Target, a YCII-related domain-containing protein from Actinomycetes: MKYLILIQSNPQSLAVWETLTEQQRTDFGLGHLRLTEEMRETGVLVASEGLGDPALATQVSVRDGETITSDGPFAEVKEHLAGFYLIDVADLGEAVAWAAKTPDAAYTRVEVRPVLDMSGWEF

Starting nanobody: EVQLVESGGGLVQTGGSLRLSCTASGSISIFYSIGWYRQVPGTQYELVAGINNGGIITYEDSVKGRFTISRDNAKNTLYLQMNSLKPEDTGMYYCAGFGKFGPFLSWGQGTQVTVSS

Predicted structure:
């Protein structure tokens, strides 16, 4: 069964980051590198990506058939995806065990969400 | 996405020197920190040296005074000057960068460093 481990950037996580020493920030990054490799060696890793800062985002909409772009995130949105792990594991309990190993879980929180299984669809 | 490509690895005798290069396909300003990491197969990755977006440099204790990280912003290139090499420095060296949260934004394929006695 596939699960996403969703890592968010928000005012609380940013405040925590500002309290960290540079060594702690480096250890945070190294923790992700090591976790990614452990998932890969165990065979549970489907995909993982870190995302750029939300300020690098481009908003896209279509109005009257025209594509409209705007820089940055919506001002009222406080929760931004910072990265993810997509894993294939036996159950939710195993997914939670992997999510608990993220450096982010130790300082703030992460979200585990099941991926919908579409493999049983009939034509 | 910014791609990172390492070069400059090789075989060198104890006490020798190597200079590693990491060339980025785009601006390295997307990283909070960019640096060098190493692994001997079957062991955990360890930081060798990193430089953050504010210019703060971090070295692993065992390389302090022997290795120097530097960057050339005009060439989007990161360097690792490795002096006084020891057999313990043998491993695969990766150029990698991370943001404030989540998995690494980019990492390269690695370059092998082998230090013979």
């Amino acid at each position: 069964m596939k699960y996403l481990i969703l890592i968010q950037s928000n005012p609380q996580s940013l405040a925590v980051w500002e309290t960290l020493t540079e060594q702690q920030r480096t250890d945070f990054g190294l923790g992700h590198l090591r976790l990614t490799e452990e998932m890969r060696e165990t065979g549970v890793l489907v995909a993982s990506e870190g995302l750029g800062d939300p300020a690098l985002a481009t908003q896209v909409s279509v109005r009257d058939g025209e594509t409209i772009t705007s820089d940055g995130p919506f001002a009222e949105v406080k929760e931004h995806l910072a990265g993810f792990y997509l894993i294939d594991v036996a159950d939710l309990g195993e997914a939670v065990a992997w999510a608990a190993k993220t450096p982010d879980a130790a300082y703030t929180r992460v979200e585990v969400r099941p991926v919908l299984d579409m493999s049983g669809w009939e034509f | 996405e910014v791609q990172l490509v390492e070069s400059g690895g090789g075989l060198v005798q104890t006490g020798g020197s190597l200079r590693l290069s990491c060339t980025a396909s785009g601006s390295i300003s997307i990283f909070y920190s960019i640096g060098w990491y190493r692994q001997v197969p079957g062991t955990q990755y360890e930081l060798v040296a990193g430089i953050n977006n504010g210019g703060i440099i971090t070295y692993e204790d065992s390389v302090k005074g022997r290795f120097t990280i530097s960057r050339d912003n005009a060439k989007n290139t990161l360097y690792l000057q490795m002096n006084s090499l020891k057999p313990e420095d043998t491993g695969m060296y990766y150029c990698a960068g991370f943001g404030k949260f989540g998995p690494f934004l980019s990492w390269g394929q690695g370059t092998q460093v082998t230090v013979s006695s």

The target site combines a helical surface, including W17, E22, R25, T26, G29, H32 and L33, with strand residues around S48–G50 and A82–Y85. The starting binder meets it mainly through CDR3, assisted by CDR1, CDR2 and the framework. Numbering runs sequentially along each chain rather than following an antibody scheme. All structures and binding outcomes here are computational estimates, and none has been measured. Each candidate is built on and compared with the template, the best binder so far.

The first candidate, I30A/N52G, is predicted to weaken affinity sharply. Binder I30 in CDR1 only grazes the target, but N52 in CDR2 hydrogen-bonds to target E22. Neither replacement holds a steady contact, and binder Y32 also loses its hold on target E22 and R25. Releasing this polar patch is the likely cost.

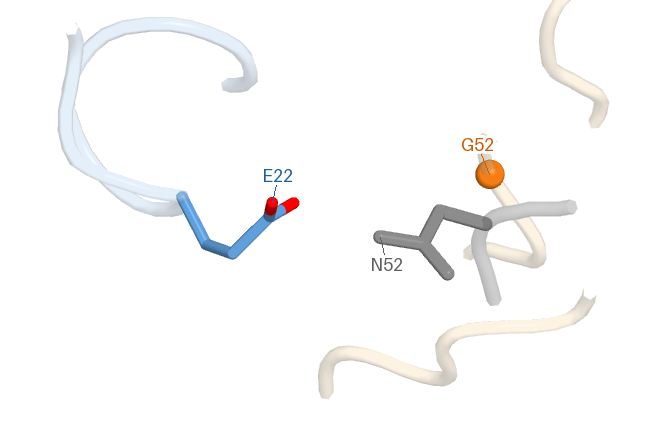
N52G beside target E22, with the old side chain in gray, the new in orange and target residues in blue. Here and below, any dashes link polar atoms that lie close in one sampled model; only those that persist from model to model count as bonds in the text.

G102V/F104V, in CDR3, appears to impair modelled binding. The backbone of binder G102 hydrogen-bonds to target H32 and D104; valine keeps only the H32 bond and presses on target A82. Binder V104 retains target L33 but exchanges G29 for H32. A branched side chain at 102 may displace the loop, since neighboring F101 leaves target S9 and L14.

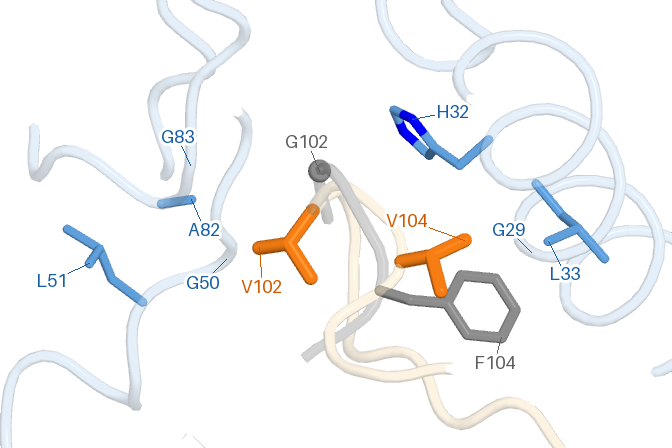
G102V/F104V with target G29, H32, L33, G50 and A82.

Against the template, Y32L/F104L ranks lower for predicted binding. In CDR1, leucine keeps the tyrosine's packing on target W17 but cannot replace its hydrogen bonds to E22 and R25. Binder L104 preserves contact with target G29 and L33 and adds a backbone bond to G50, so the lost polar contacts are the more plausible cause.

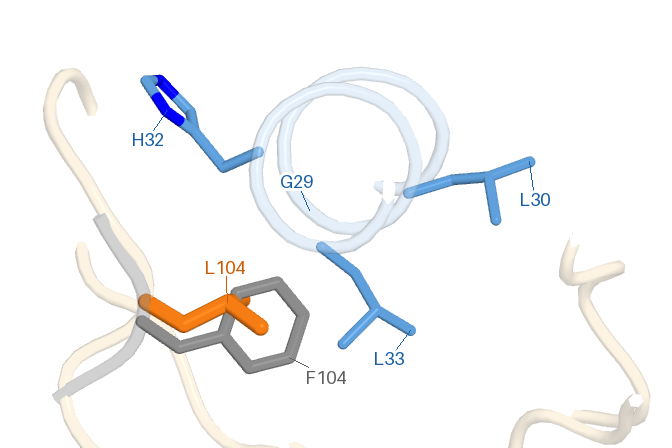
F104L with target G29, L30, H32 and L33.

Y32D/L105F improves predicted affinity and becomes the template. Binder L105 in CDR3 lies on target G50 and L51, whereas phenylalanine rests against helical H32, L33 and T36. Binder F101 also gains target D104, Y107 and T108. Like leucine before it, D32 keeps only target W17, which suggests that the new aromatic packing drives the gain, although the substitutions are not tested separately.

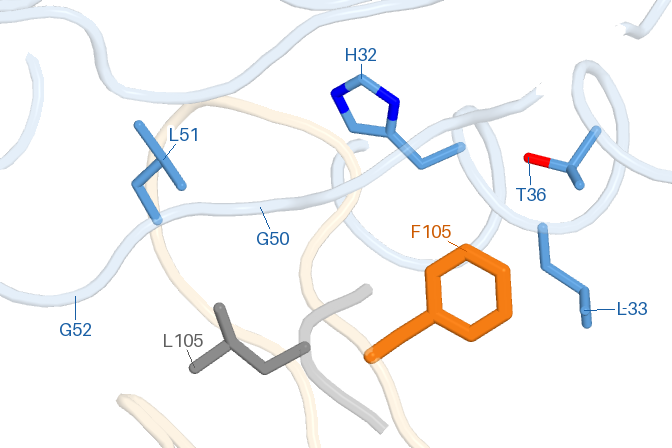
L105F with target H32, L33, T36, G50 and L51.

N52Y/P103L appears to impair computed binding severely. Binder Y52 packs on target E22 and hydrogen-bonds to T26, replacing the asparagine's bond to E22. In CDR3, P103 lies against target H32, S48, E49, G83 and Y85, with a backbone bond to G50. Leucine keeps only H32 of these and moves toward target I7 and A82, while binder F101 loses target F28 and D104. Proline's compact, rigid ring probably seats the loop on the strands.

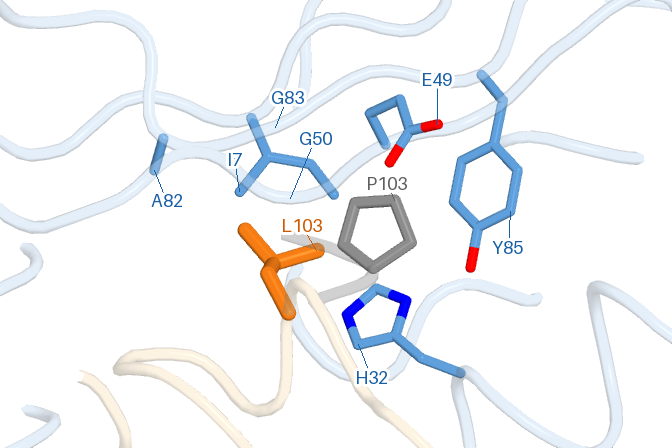
P103L with target I7, H32, E49, G50, A82, G83 and Y85.

N52T/G102H ranks far below the template for predicted binding. No reliable pose emerges, so the new contacts are unknown. Glycine lets the binder backbone approach target H32 and D104, and a histidine ring may not fit there, though losing the asparagine that bonds to target E22 could also contribute.

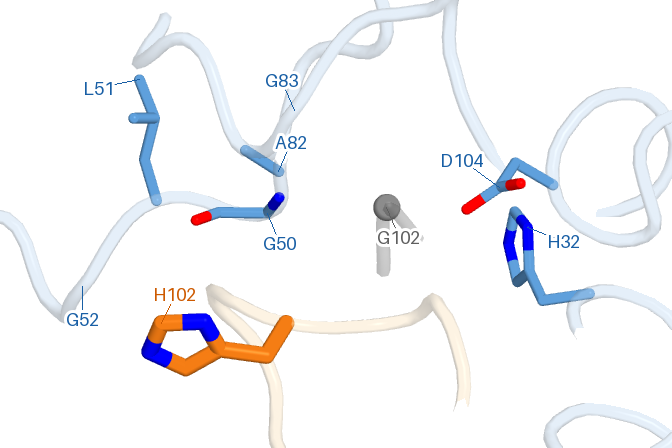
G102H, laid onto the earlier design's pose, with target H32, G50, A82, G83 and D104.

For F101Q/F105W, predicted affinity falls steeply. Binder F101 fills a largely hydrophobic pocket formed by target S13, L14, W17, F28, D104, Y107 and T108. Glutamine instead hydrogen-bonds to target S9, S13 and the Q8 backbone, probably a poor exchange for burying an aromatic ring. Binder W105 keeps target L33 and T36 but loses H32.

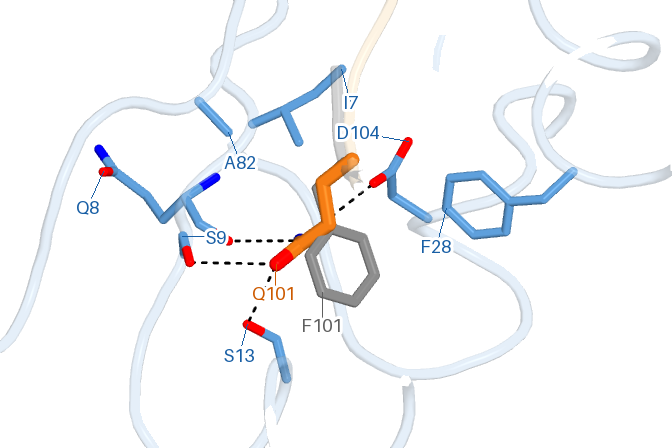
F101Q with target Q8, S9, S13, F28 and D104.

I56G/F98Y appears to be very damaging to modelled binding, and the complex cannot be placed with confidence. Binder I56 in CDR2 only brushes target E22, while F98 in CDR3 lies against target G29. An added hydroxyl may be hard to accommodate so near the helix backbone, but glycine could equally loosen CDR2.

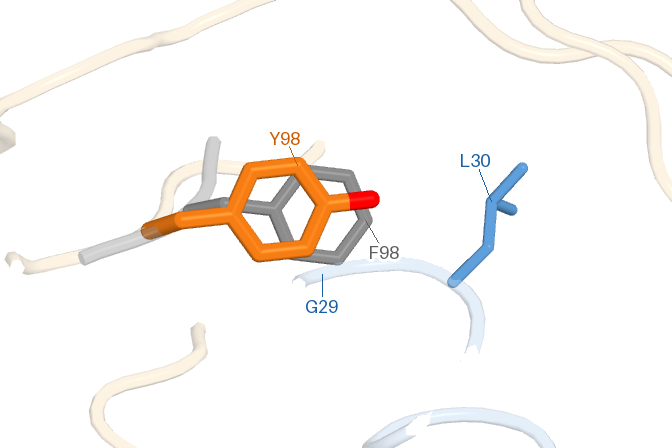
F98Y with target G29 and L30.

Relative to the template, P103L/F105L ranks much lower for predicted binding. Binder L103 again abandons the proline's strand contacts for target I7 and A82, with the same losses at binder F101. This recurrence with a different partner implicates P103L. Restoring leucine at 105 also gives up target H32, L33 and T36 for marginal contact with G50 and L51.

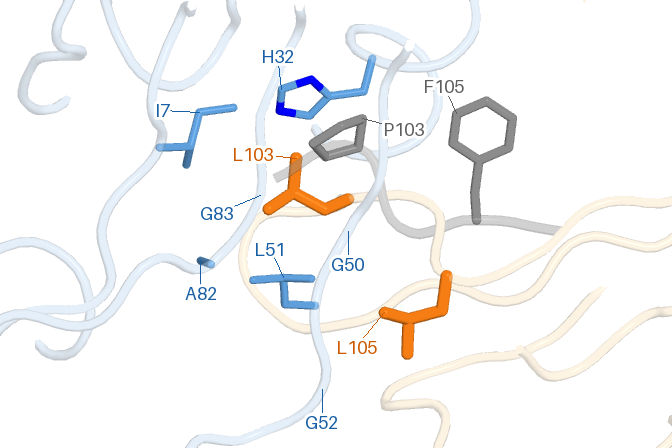
P103L/F105L with target I7, H32, G50, L51 and A82.

D32V/N52T weakens predicted affinity. Valine packs on target W17 as aspartate does, but threonine loses the hydrogen bond to target E22 and hardly reaches it. Binder framework residues Y45 and L47 also leave target L33 and T26. Both substitutions reduce polarity near the charged target pair E22 and R25, which may explain the decline.

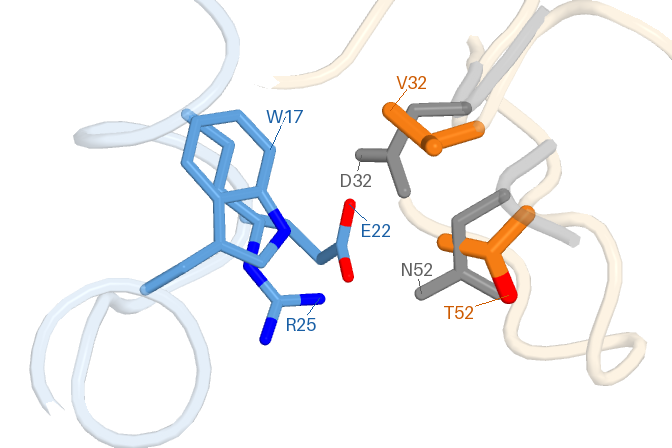
D32V/N52T with target W17, E22 and R25.

N52Y/K100V appears to improve computed binding and is carried forward. Tyrosine again packs on target E22 and hydrogen-bonds to T26, this time with binder P103 intact, further suggesting that P103L causes the earlier drop. In CDR3, V100 keeps the lysine's packing on target W17 but gives up its salt bridge to E18. Binder D32 gains a salt bridge with target R25, and framework Y37 reaches T26, so the helix seems more closely engaged overall.

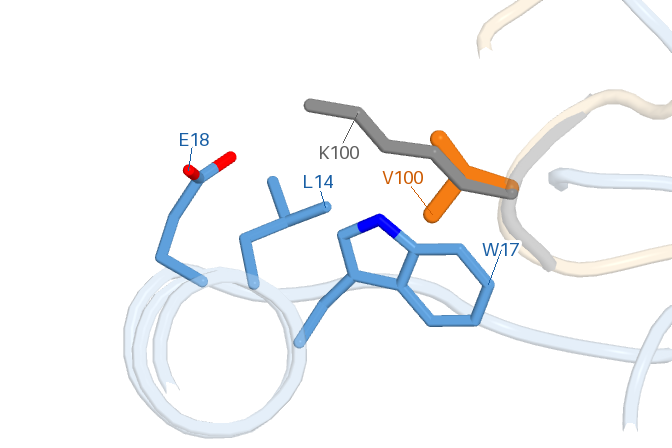
K100V with target L14, W17 and E18.

I56T/F104G ranks above the template for predicted binding and replaces it. Threonine packs on target E22 as isoleucine does, offering a more polar neighbor to the carboxylate. Binder F104 by now rests only on target G50, which glycine scarcely touches, and binder F101 gains target S9. Removing the ring may let CDR3 settle, but the contacts explain little of the gain.

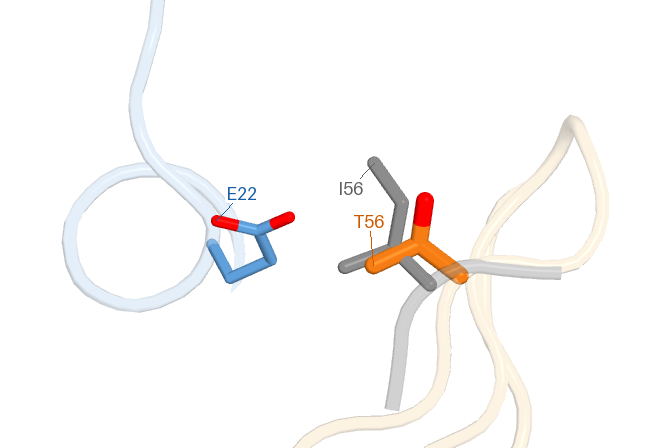
I56T with target E22.

G99A/F105W carries a large predicted loss of affinity. Position 99 in CDR3 makes only glancing contact with target W17 as either residue. Binder W105 once more keeps target L33 and T36 while losing H32, suggesting that the larger ring fits less well. Alanine could also restrict a backbone conformation that glycine permits.

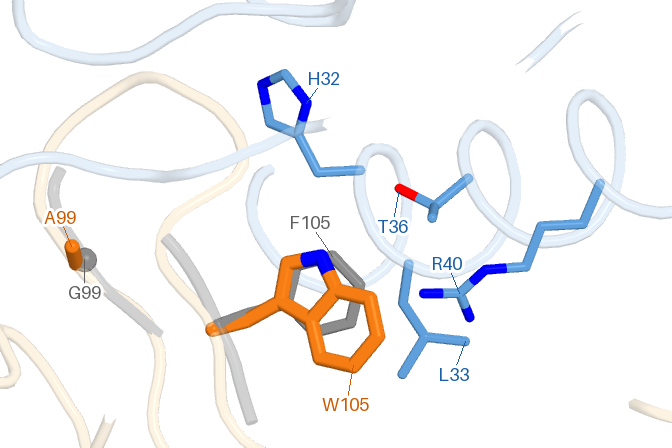
G99A/F105W with target H32, L33, T36 and R40.

Y52K/F98W appears to impair modelled binding heavily. Lysine forms a salt bridge with target E18, but loses the tyrosine's contacts with E22 and T26 and brings positive charge close to target R25. Binder W98 keeps target G29 but not L30, and framework Y37 and Y45 lose target L30 and L33. Repulsion and excess bulk may both contribute.

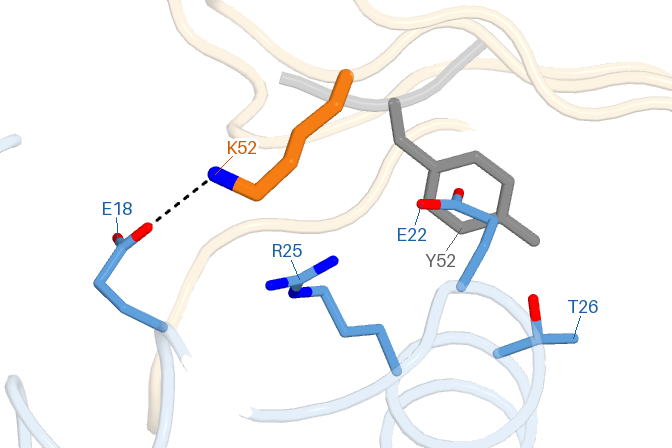
Y52K with target E18, E22, R25 and T26.

Y52K/V100S ranks far behind the template for predicted binding. Binder K52 packs on target E22 and R25, yet again lacks the bond to T26 and sits near the arginine's like charge. Binder S100 still contacts target W17, though with less nonpolar surface. Lysine is common to both this loss and the previous one, making it the likelier cause.

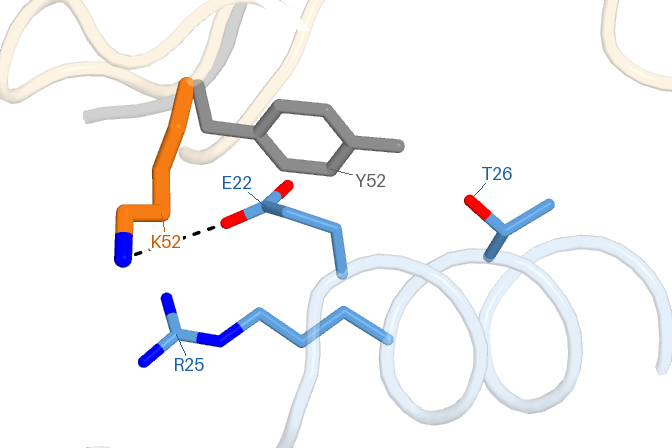
Y52K with target E22, R25 and T26.

Y52R/G102E is predicted to weaken affinity greatly and yields no dependable pose. Judging from the template, arginine would place positive charge near target R25, while glutamate would add bulk and negative charge beside target H32 and D104. Either could disrupt the interface.

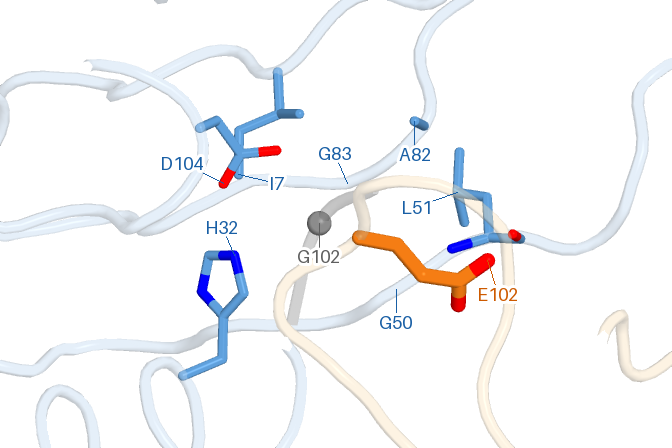
G102E with target I7, H32, G50, A82, G83 and D104.

The best design overall carries Y32D/N52Y/I56T/K100V/F104G/L105F. It ranks far above the starting nanobody for predicted binding, and its interface is modelled with confidence.

Final sequence: EVQLVESGGGLVQTGGSLRLSCTASGSISIFDSIGWYRQVPGTQYELVAGIYNGGTITYEDSVKGRFTISRDNAKNTLYLQMNSLKPEDTGMYYCAGFGVFGPGFSWGQGTQVTVSS

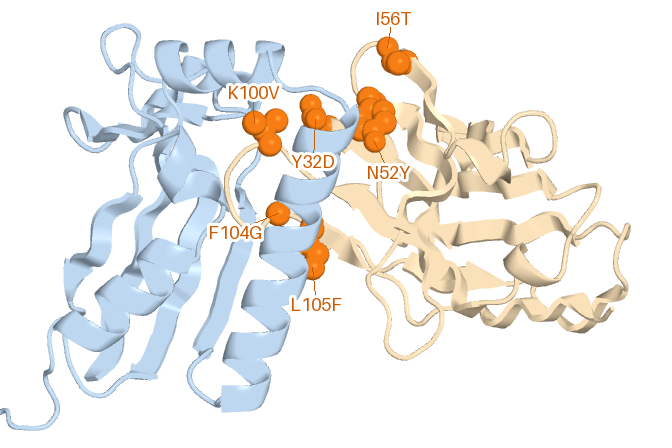
The final complex, with the target in pale blue, the binder in pale orange and side chains that differ from the start as orange spheres.

The predictions favor a binder anchored by CDR3, with the caveat that every substitution is tested alongside another. Binder F101 fills the pocket around target W17, F28 and Y107, and G102 leaves room for backbone bonds to target H32 and D104. Binder P103 sits on the target strands, while F105 covers target H32, L33 and T36. Binder F98 and framework Y37, Y45, L47 and W107 pack along the target helix from T26 to L33.

At the polar end of the site, the models prefer an acidic residue at binder 32 to pair with target R25, and tyrosine at 52 to pack on target E22 and bond to T26. Valine at binder 100 suffices against target W17, threonine at 56 suits target E22, and 104 needs no side chain. The predictions argue against positive or very small residues at binder 52, a polar residue at 101, any of the tested side chains at 102, leucine at 103, and rings larger than phenylalanine at 98 or 105.